The target is a cysteine desulfurase from Lacticaseibacillus, or possibly one domain of it, and the binder is an antibody Fv.

Target sequence: MALTETVKVLGDSKTYKLSPNVKRYTLMDTGFMRTKNGGFQMERALDPNSPFTSANKLRITVSKDLDKFSMSVTTANGLRAVDIFKSDKTAANVEQYNYVLENLLERQVLAVVD

Starting Fv: VH: QVQLQQSDAELVKPGASVKISCKASGYSTFFEQFHWAKQKPEQGLEWIGYIDPSSGITKYNEKFKGKATLTADKSSSTAYMQLNSLTSEDSAVYFCKRDFRHHWGQGTTLTVSS VL: DIQMTQSPASLSVSVGETVTITCRASENIEEGVAWYQQKQGKSPQLLVYASTRLKDGVPSRFSGSGSGTQYSLKINSLQSEDFGSYYCQHSYDYPLTFGGGTRLEIK

Folding the sequences together gives this model.
């Protein structure tokens, strides 16, 4: 997944950018882990309550210079993008996605593009 | 909200091992890191390390490598810290906390008595 | 390891006074500082994160400041419930060390 300045997740109505205030500590405080390349990555299962399904997951990757990122919702193996906004069957995924994004906005990791 | 419930106080003999638990409730679908800290009586806090329960990835303060082993059970939202080869220097209150929200458990007092 | 030198170690003050507690980092930590309050017999509680950001629900008489290596927590117009211990912690790099603490006592 290419790192870009702005990201719109498949099916989402909002476009996001990295907050101008994002810092290394902000990423460490919000559950990102450092990668071997010096960047940062987080993954969150959006429906971990299911005992039988691979959970759809949110993945966010931030460059080491904190200037570009990627963000996507995929199947658990990461191979296929999933539009969680398309069906009521993924409503719980949308709730968890929104919760994560609201926290990242609050903590100034991301900002919404007007 | 999020609550962190730690296991009860322990009184143990030197040379033994102990396993302290930290159960998170409130947000079972948000897999934040569990951090651990040590506080000796009338002394400051020392960071021990963390575990990311969704990936099993750990990071340790070098001072505690070999002393502490961090594990997690994400299905029960419980983190564990095992302390090995206990000595009187291990007598302390041990805290868990969640990374993102900085919620702290109530502490588990460990007394190692010869 | 990044050291956090916190001062003063203790302070005896009266209700209504203003207090400043400082933490000096051994290297630039890019505002990655949290401040905690710990009342006797209790666990620490977050007051300030990111050097200046007040956690929701924390009274506005608390404020944080600083950049680079020098950081402060200020408590305006102390209340009786503010007595206890205070700690800084950085989150810039591992290990995530704490300051030595400040015991704030009523005069």
């Amino acid at each position: 997944m290419a790192l870009t300045e702005t990201v719109k997740v498949l099916g989402d109505s909002k476009t996001y950018k990295l907050s101008p205030n994002v810092k290394r500590y902000t990423l460490m405080d919000t559950g990102f882990m450092r990668t071997k390349n010096g960047g940062f990555q987080m993954e969150r299962a959006l429906d971990p309550n299911s005992p039988f399904t691979s959970a759809n997951k949110l993945r966010i990757t931030v460059s080491k210079d904190l200037d570009k990122f990627s963000m996507s919702v995929t199947t658990a193996n990461g191979l296929r993008a999933v539009d969680i906004f398309k069906s009521d069957k993924t409503a719980a995924n949308v709730e968890q996605y929104n919760y994560v994004l609201e926290n990242l906005l609050e903590r100034q990791v991301l900002a919404v593009v007007d | 909200q999020v609550q962190l419930q730690q296991s009860d106080a322990e009184l143990v003999k030197p040379g033994a091992s102990v396993k302290i638990s930290c159960k998170a409730s409130g947000y079972s679908t948000f897999f934040e890191q569990f951090h651990w800290a040590k506080q000796k009586p009338e002394q400051g806090l020392e960071w021990i390390g963390y575990i990311d329960p969704s990936s099993g990835i750990t990071k340790y303060n070098e001072k505690f490598k070999g002393k502490a082993t961090l594990t997690a059970d994400k299905s029960s939202s419980t983190a564990y810290m095992q302390l090995n080869s206990l000595t009187s220097e291990d007598s302390a209150v041990y805290f868990c906390k969640r990374d993102f929200r900085h919620h702290w458990g109530q502490g588990t007092t460990l007394t190692v008595s010869s | 390891d990044i050291q956090m030198t916190q001062s003063p170690a203790s302070l005896s003050v009266s209700v209504g006074e203003t207090v400043t507690i400082t933490c000096r980092a051994s290297e630039n930590i890019e505002e990655g500082v949290a401040w905690y309050q710990q009342k006797q017999g209790k666990s620490p509680q977050l007051l300030v994160y990111a050097s200046t950001r007040l956690k929701d629900g924390v009274p506005s008489r608390f404020s944080g400041s600083g950049s680079g290596t020098q950081y402060s927590l200020k408590i305006n117009s102390l209340q009786s419930e503010d007595f206890g211990s205070y700690y800084c912690q950085h989150s810039y790099d591992y290990p995530l060390t704490f300051g030595g603490g400040t015991r704030l006592e009523i005069k």

The site includes helical residues in the stretches from Tyr25 to Thr30 and from Ala92 to Arg107, strand residues Met33 and Glu43 to Ala45, and nearby loops. Binder residues are labelled HC (heavy chain) or LC (light chain) and numbered sequentially along each chain, while unlabelled residues belong to the target. All structures and outcomes are computed, and nothing has been measured in the lab.

## HC S28F/F31L

This CDR-H1 mutant comes out far ahead of the starting design in the prediction. HC Ser28 has no stable contact, whereas HC Phe28 lies against Glu95, Gln96 and Tyr99. HC Phe31 only grazes Arg44 and Ala45, but HC Leu31 packs against Gln96, Tyr99 and Val100, and its backbone hydrogen bonds to Arg44. HC Glu32 also gains a hydrogen bond to Tyr99. Covering this helix face with nonpolar side chains probably explains the gain, and the pair becomes the current lead.

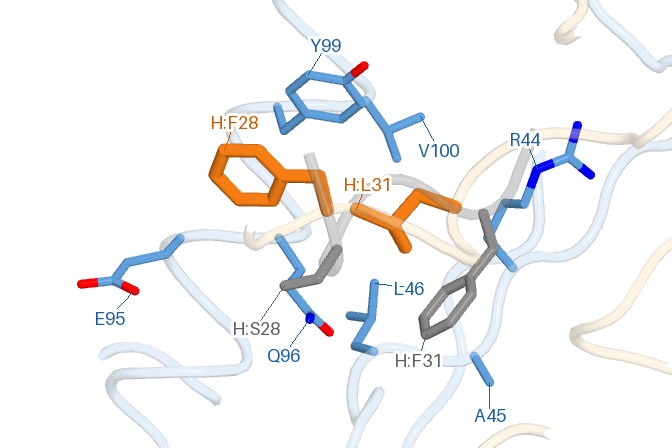
HC S28F/F31L near Arg44, Glu95, Gln96, Tyr99 and Val100, with the old binder laid onto the new pose, old side chains gray, new ones orange and target residues blue. These views use one predicted model apiece and draw its polar contacts as dashes; some don't hold up in repeat predictions, and the text doesn't count them.

## HC F100S, LC G32S

Predicted affinity decreases sharply. In the current lead, HC Phe100 of CDR-H3 rests against Thr30, Tyr99, Val100 and Asn103, while LC Gly32 just brushes Tyr25. The mutant cannot be placed reliably on the target. Losing a ring that spans both helical stretches is a plausible cause, although the LC replacement may contribute.

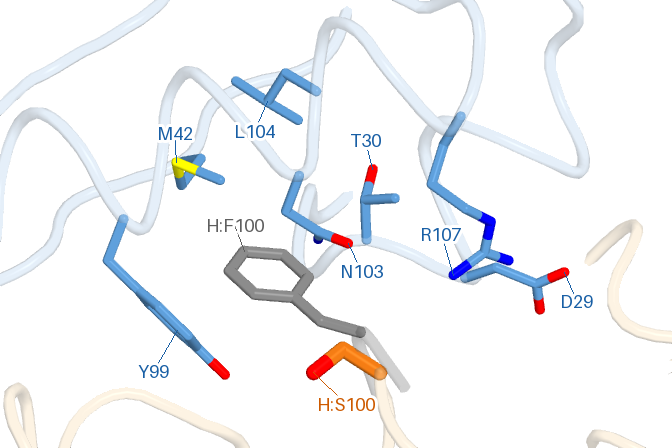
HC F100S with Thr30, Tyr99, Asn103 and Arg107.

## LC Y94L

The mutant is level with the current lead in silico and is not kept. Tyrosine and leucine at this CDR-L3 position both pack against Met28, which suggests that nonpolar bulk is enough and a ring is optional.

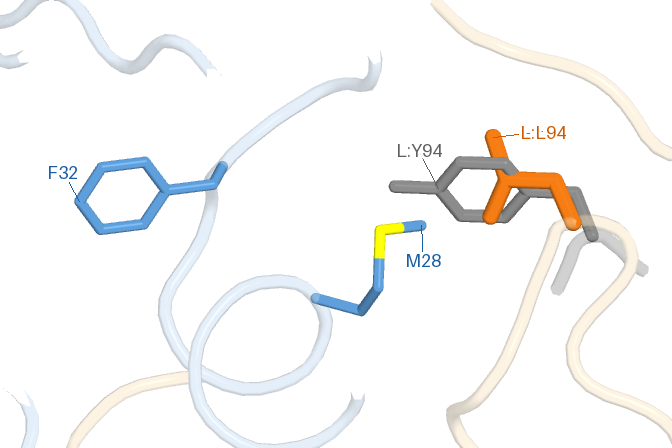
LC Y94L beside Met28 and Phe32.

## HC D99M

Predicted affinity increases. HC Asp99 forms a salt bridge with Arg44 and a backbone hydrogen bond to Arg107, whereas HC Met99 lies along Asp29, Thr30 and Gly31. A flexible, neutral side chain may suit this surface better than a carboxylate close to Asp29, even at the cost of the salt bridge. The replacement joins the current lead.

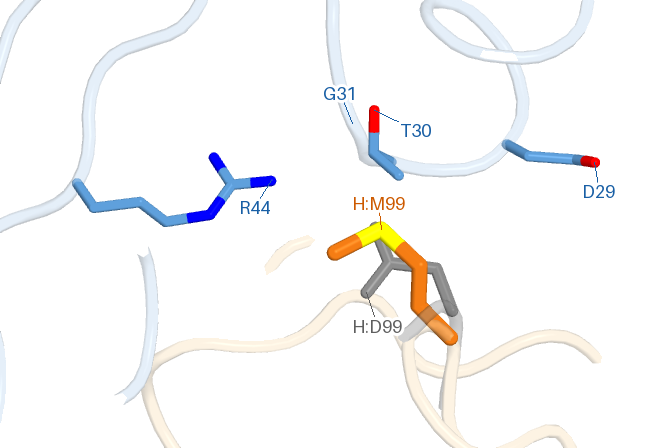
HC D99M with Asp29, Thr30, Gly31 and Arg44.

## LC R53N/Y92S

These replacements underperform by a wide margin in silico. LC Arg53 in CDR-L2 reaches the Glu106 backbone and packs against Gln108, while LC Asn53 only hydrogen bonds to Gln108. LC Tyr92 packs and hydrogen bonds at Arg24, but LC Ser92 merely skims Tyr25 and Met28. The salt bridge from LC Asp93 to Arg24 also goes. Shorter side chains appear to loosen the LC's hold, though the two effects cannot be separated.

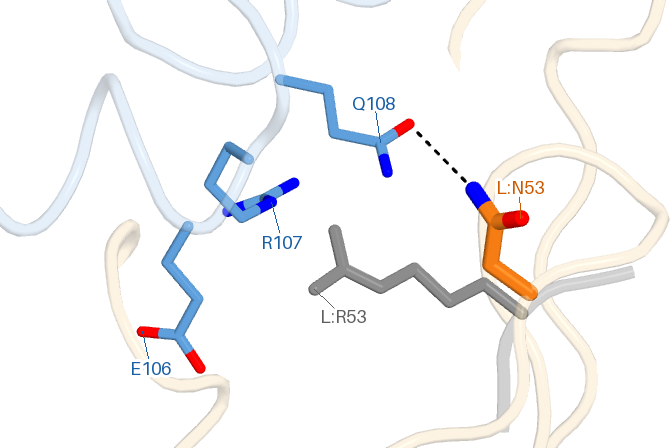
LC R53N beside Glu106, Arg107 and Gln108.

## HC E32D, LC G32S

The pair falls far behind in the prediction. HC Glu32 packs against Tyr99 and hydrogen bonds to it. HC Asp32, with the same charge but one carbon fewer, has no lasting contact, so reach may matter here. LC Ser32 does pack against Tyr25, but it has now appeared in two poorly ranked mutants and could share the blame.

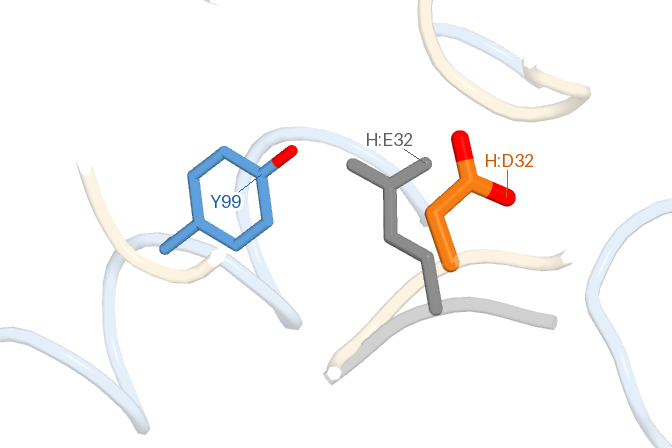
HC E32D beside Tyr99.

## HC L31W/I57L

This mutant underperforms the current lead in silico. HC Trp31 barely reaches Arg44 and loses the leucine's contacts with Gln96, Tyr99 and Val100, and the hydrogen bond from HC Glu32 to Tyr99 disappears. HC Leu57 sits against Met33 just as the isoleucine does. The likelier problem is an indole too bulky for the leucine's place.

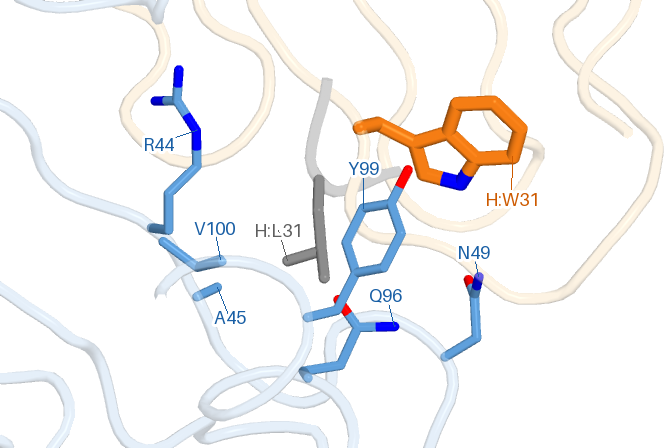
HC L31W with Arg44, Gln96, Tyr99 and Val100.

## HC F28S/L31F

Restoring these starting residues brings a large decrease in predicted affinity. The pose shifts, leaving HC Ser28 against Pro48 and HC Phe31 against Arg44 and Ala45. Neither keeps its hold on the helix around Tyr99, which supports the view that HC Phe28 and HC Leu31 together anchor the loop there.

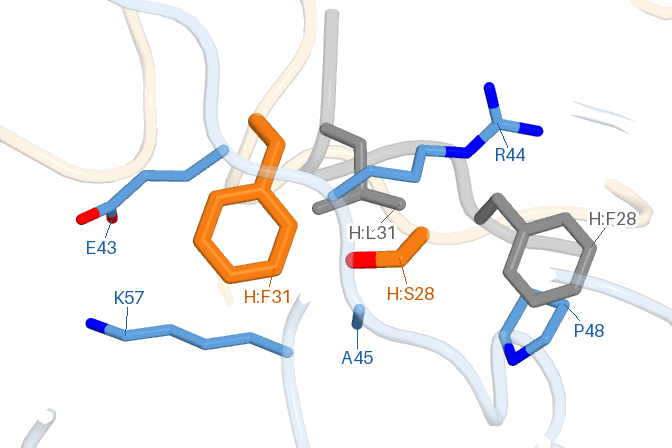
HC F28S/L31F near Arg44, Ala45 and Pro48, with the old binder laid onto the new pose.

## HC M99S/H102D

In the prediction, this CDR-H3 mutant comes out behind. HC Ser99 only grazes Asp29, giving up the methionine's packing from Asp29 to Gly31. HC His102 hydrogen bonds to Arg107, but HC Asp102 finds no stable partner despite its complementary charge. Either loss could account for the result.

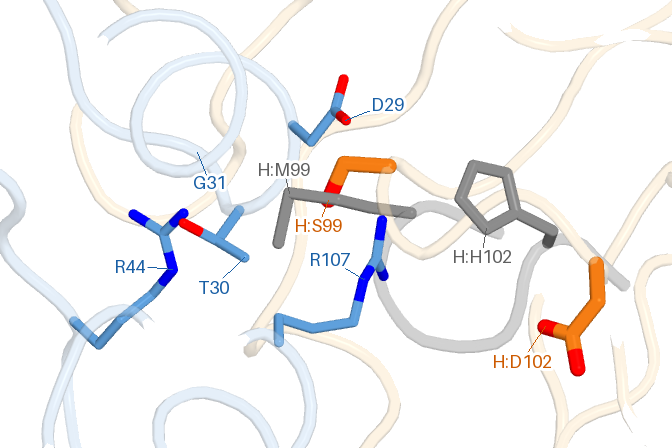
HC M99S/H102D with Asp29, Thr30, Gly31 and Arg107.

## LC S91M

Predicted affinity decreases. LC Ser91 in CDR-L3 hydrogen bonds to Asp29, and methionine exchanges that bond for packing against Tyr25, Met28 and Asp29. Elsewhere, HC Phe30 loses contact with Asp47 and Gln96. The added packing apparently does not repay these losses.

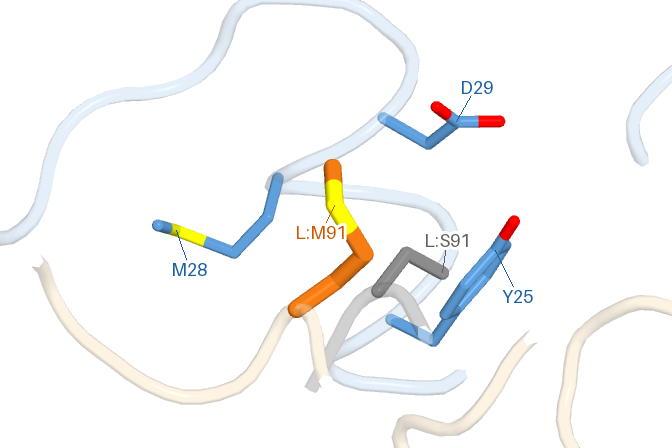
LC S91M beside Tyr25, Met28 and Asp29.

## HC F28G, LC R53K

The mutant lands far behind the current lead in the prediction. HC Gly28 has no side chain to cover Glu95, Gln96 and Tyr99, and neighbouring HC Leu31 loses Tyr99 as well. LC Lys53 lacks the arginine's bond to the Glu106 backbone and hardly meets Gln108. The missing ring is the stronger suspect, given the earlier results at HC 28.

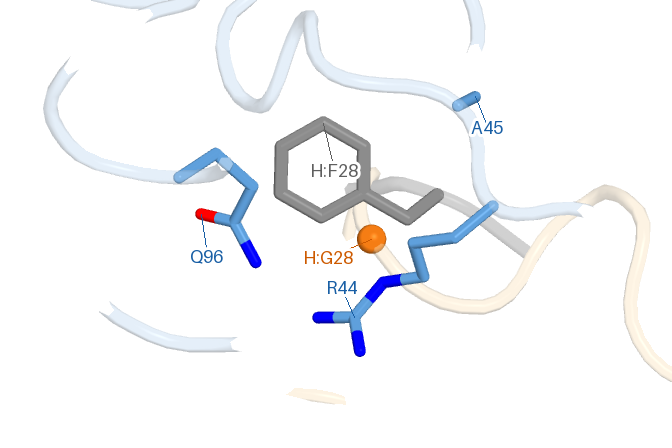
HC F28G near Arg44, Ala45 and Gln96, with the old binder laid onto the new pose.

## HC Q33Y, LC R53I

Together these replacements underperform in silico. HC Tyr33 packs against Gly31 and Arg44, which the glutamine only brushes. LC Ile53, however, loses the arginine's contacts with Glu106 and Gln108, and CDR-L3 loses its polar links to Arg24 and Asp29. The LC losses may outweigh any benefit from the new ring.

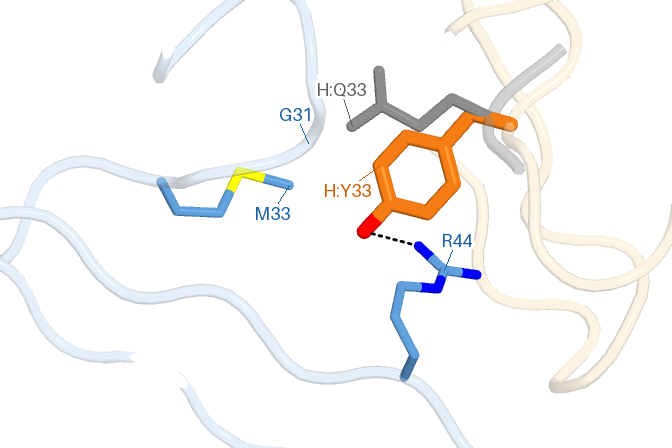
HC Q33Y with Gly31, Met33 and Arg44.

## HC S54Q, LC S91M

This combination outperforms the current lead in silico. HC Ser54 in CDR-H2 scarcely reaches Ala45, while the longer HC Gln54 packs against Arg44 and Ala45 and hydrogen bonds to the Ala45 backbone. LC Met91 again swaps its hydrogen bond to Asp29 for packing. Because LC S91M alone comes out behind on the same background, the gain points to HC S54Q. Both replacements are carried forward.

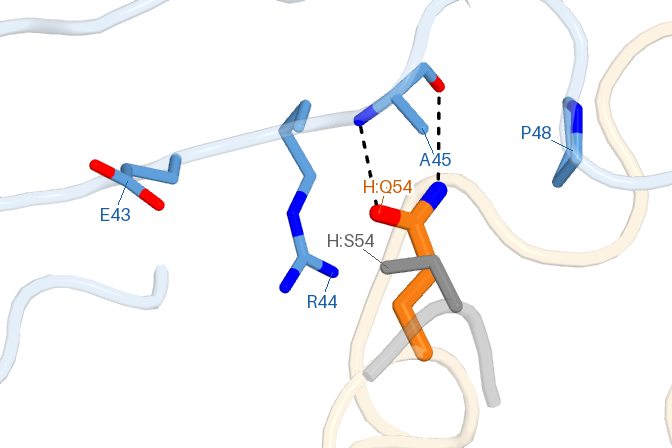
HC S54Q with Glu43, Arg44, Ala45 and Pro48.

## HC R101L

With this single replacement, predicted affinity decreases steeply. HC Arg101 forms a salt bridge with Glu106, whereas HC Leu101 only grazes Arg107. A long, positively charged side chain seems to suit this polar end of the helix much better than a nonpolar one.

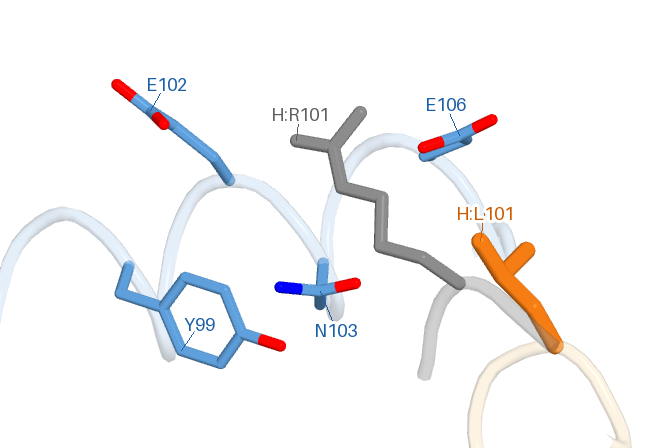
HC R101L with Tyr99, Glu102, Asn103 and Glu106.

## HC F28Y, LC Y49R

The prediction puts this mutant far behind. HC Tyr28 keeps the phenylalanine's contacts with Glu95, Gln96 and Tyr99, although HC Glu32 loses its hydrogen bond to Tyr99. In the framework, LC Tyr49 packs against Arg107 and hydrogen bonds to the Glu106 backbone. LC Arg49 drops that bond and sets a positive charge beside Arg107. Repulsion is a likely cause, but a cost from the added hydroxyl at HC 28 cannot be excluded.

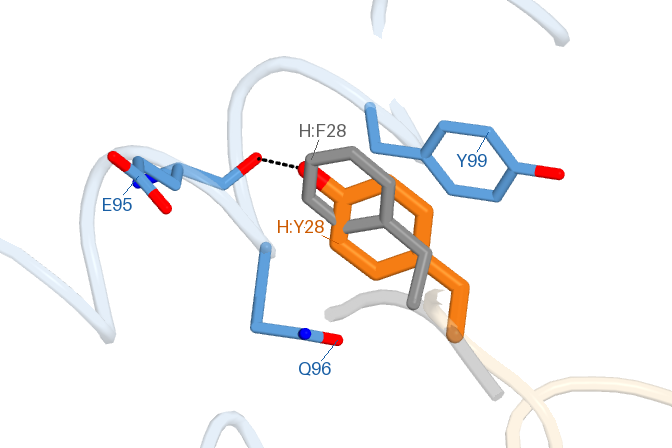
HC F28Y against Glu95, Gln96 and Tyr99.

## HC Q33F, LC R53K

The mutant comes out ahead in the prediction, and both replacements are kept. HC Gln33 makes only glancing contact with Met28 and Gly31, while HC Phe33 packs against Gly31 and Met33. LC Lys53 gives up the arginine's hydrogen bond to Gln108 and barely reaches that residue. The ring's fit against a glycine and a methionine probably supplies the gain, though neither replacement is tested alone.

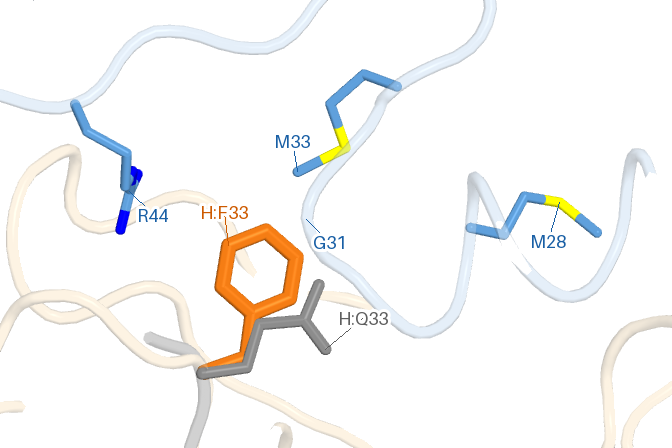
HC Q33F with Met28, Gly31, Met33 and Arg44.

## Final design

The best design overall carries HC S28F/F31L/Q33F/S54Q/D99M and LC R53K/S91M. It far outperforms the starting Fv in silico, and its interface is predicted with confidence.

Final Fv: VH: QVQLQQSDAELVKPGASVKISCKASGYFTFLEFFHWAKQKPEQGLEWIGYIDPQSGITKYNEKFKGKATLTADKSSSTAYMQLNSLTSEDSAVYFCKRMFRHHWGQGTTLTVSS VL: DIQMTQSPASLSVSVGETVTITCRASENIEEGVAWYQQKQGKSPQLLVYASTKLKDGVPSRFSGSGSGTQYSLKINSLQSEDFGSYYCQHMYDYPLTFGGGTRLEIK

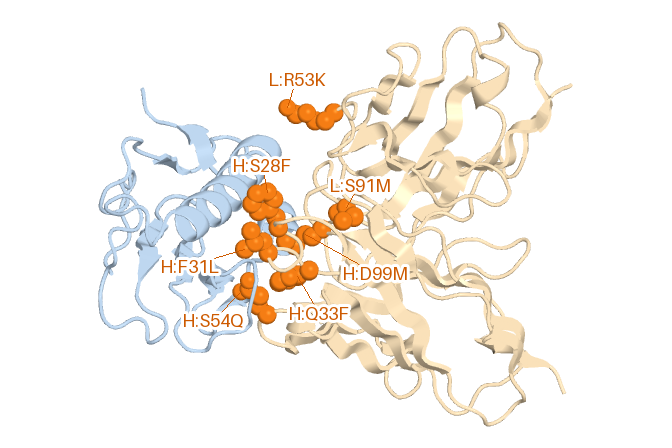
The final complex, with the target pale blue, the binder pale orange and side chains that differ from the start as orange spheres.

## What the target wants

The predictions favor an HC that covers the helix face around Tyr99, with phenylalanine at HC 28 and HC 100, leucine at HC 31 and glutamate at HC 32. They also favor nonpolar packing from Asp29 to Met33, supplied by HC Met99 and HC Phe33. Of these, only HC Met99 is tested as a single replacement.

Long polar side chains do well at the edges. HC Gln54 reaches the Ala45 backbone, and HC Arg101 pairs with Glu106 or, in the final model, hydrogen bonds to Tyr99. On the LC, the predictions favor keeping the tyrosines at 49 and 92, while LC 94 accepts tyrosine or leucine against Met28. LC Lys53 and LC Met91 are carried along without evidence that they help.

The clearest single change to avoid is leucine in place of HC Arg101. Mutants with several replacements also argue against small residues at HC 28 or HC 100, aromatics at HC 31, a shorter acid at HC 32, serine at LC 32 and a positive charge at LC 49 next to Arg107.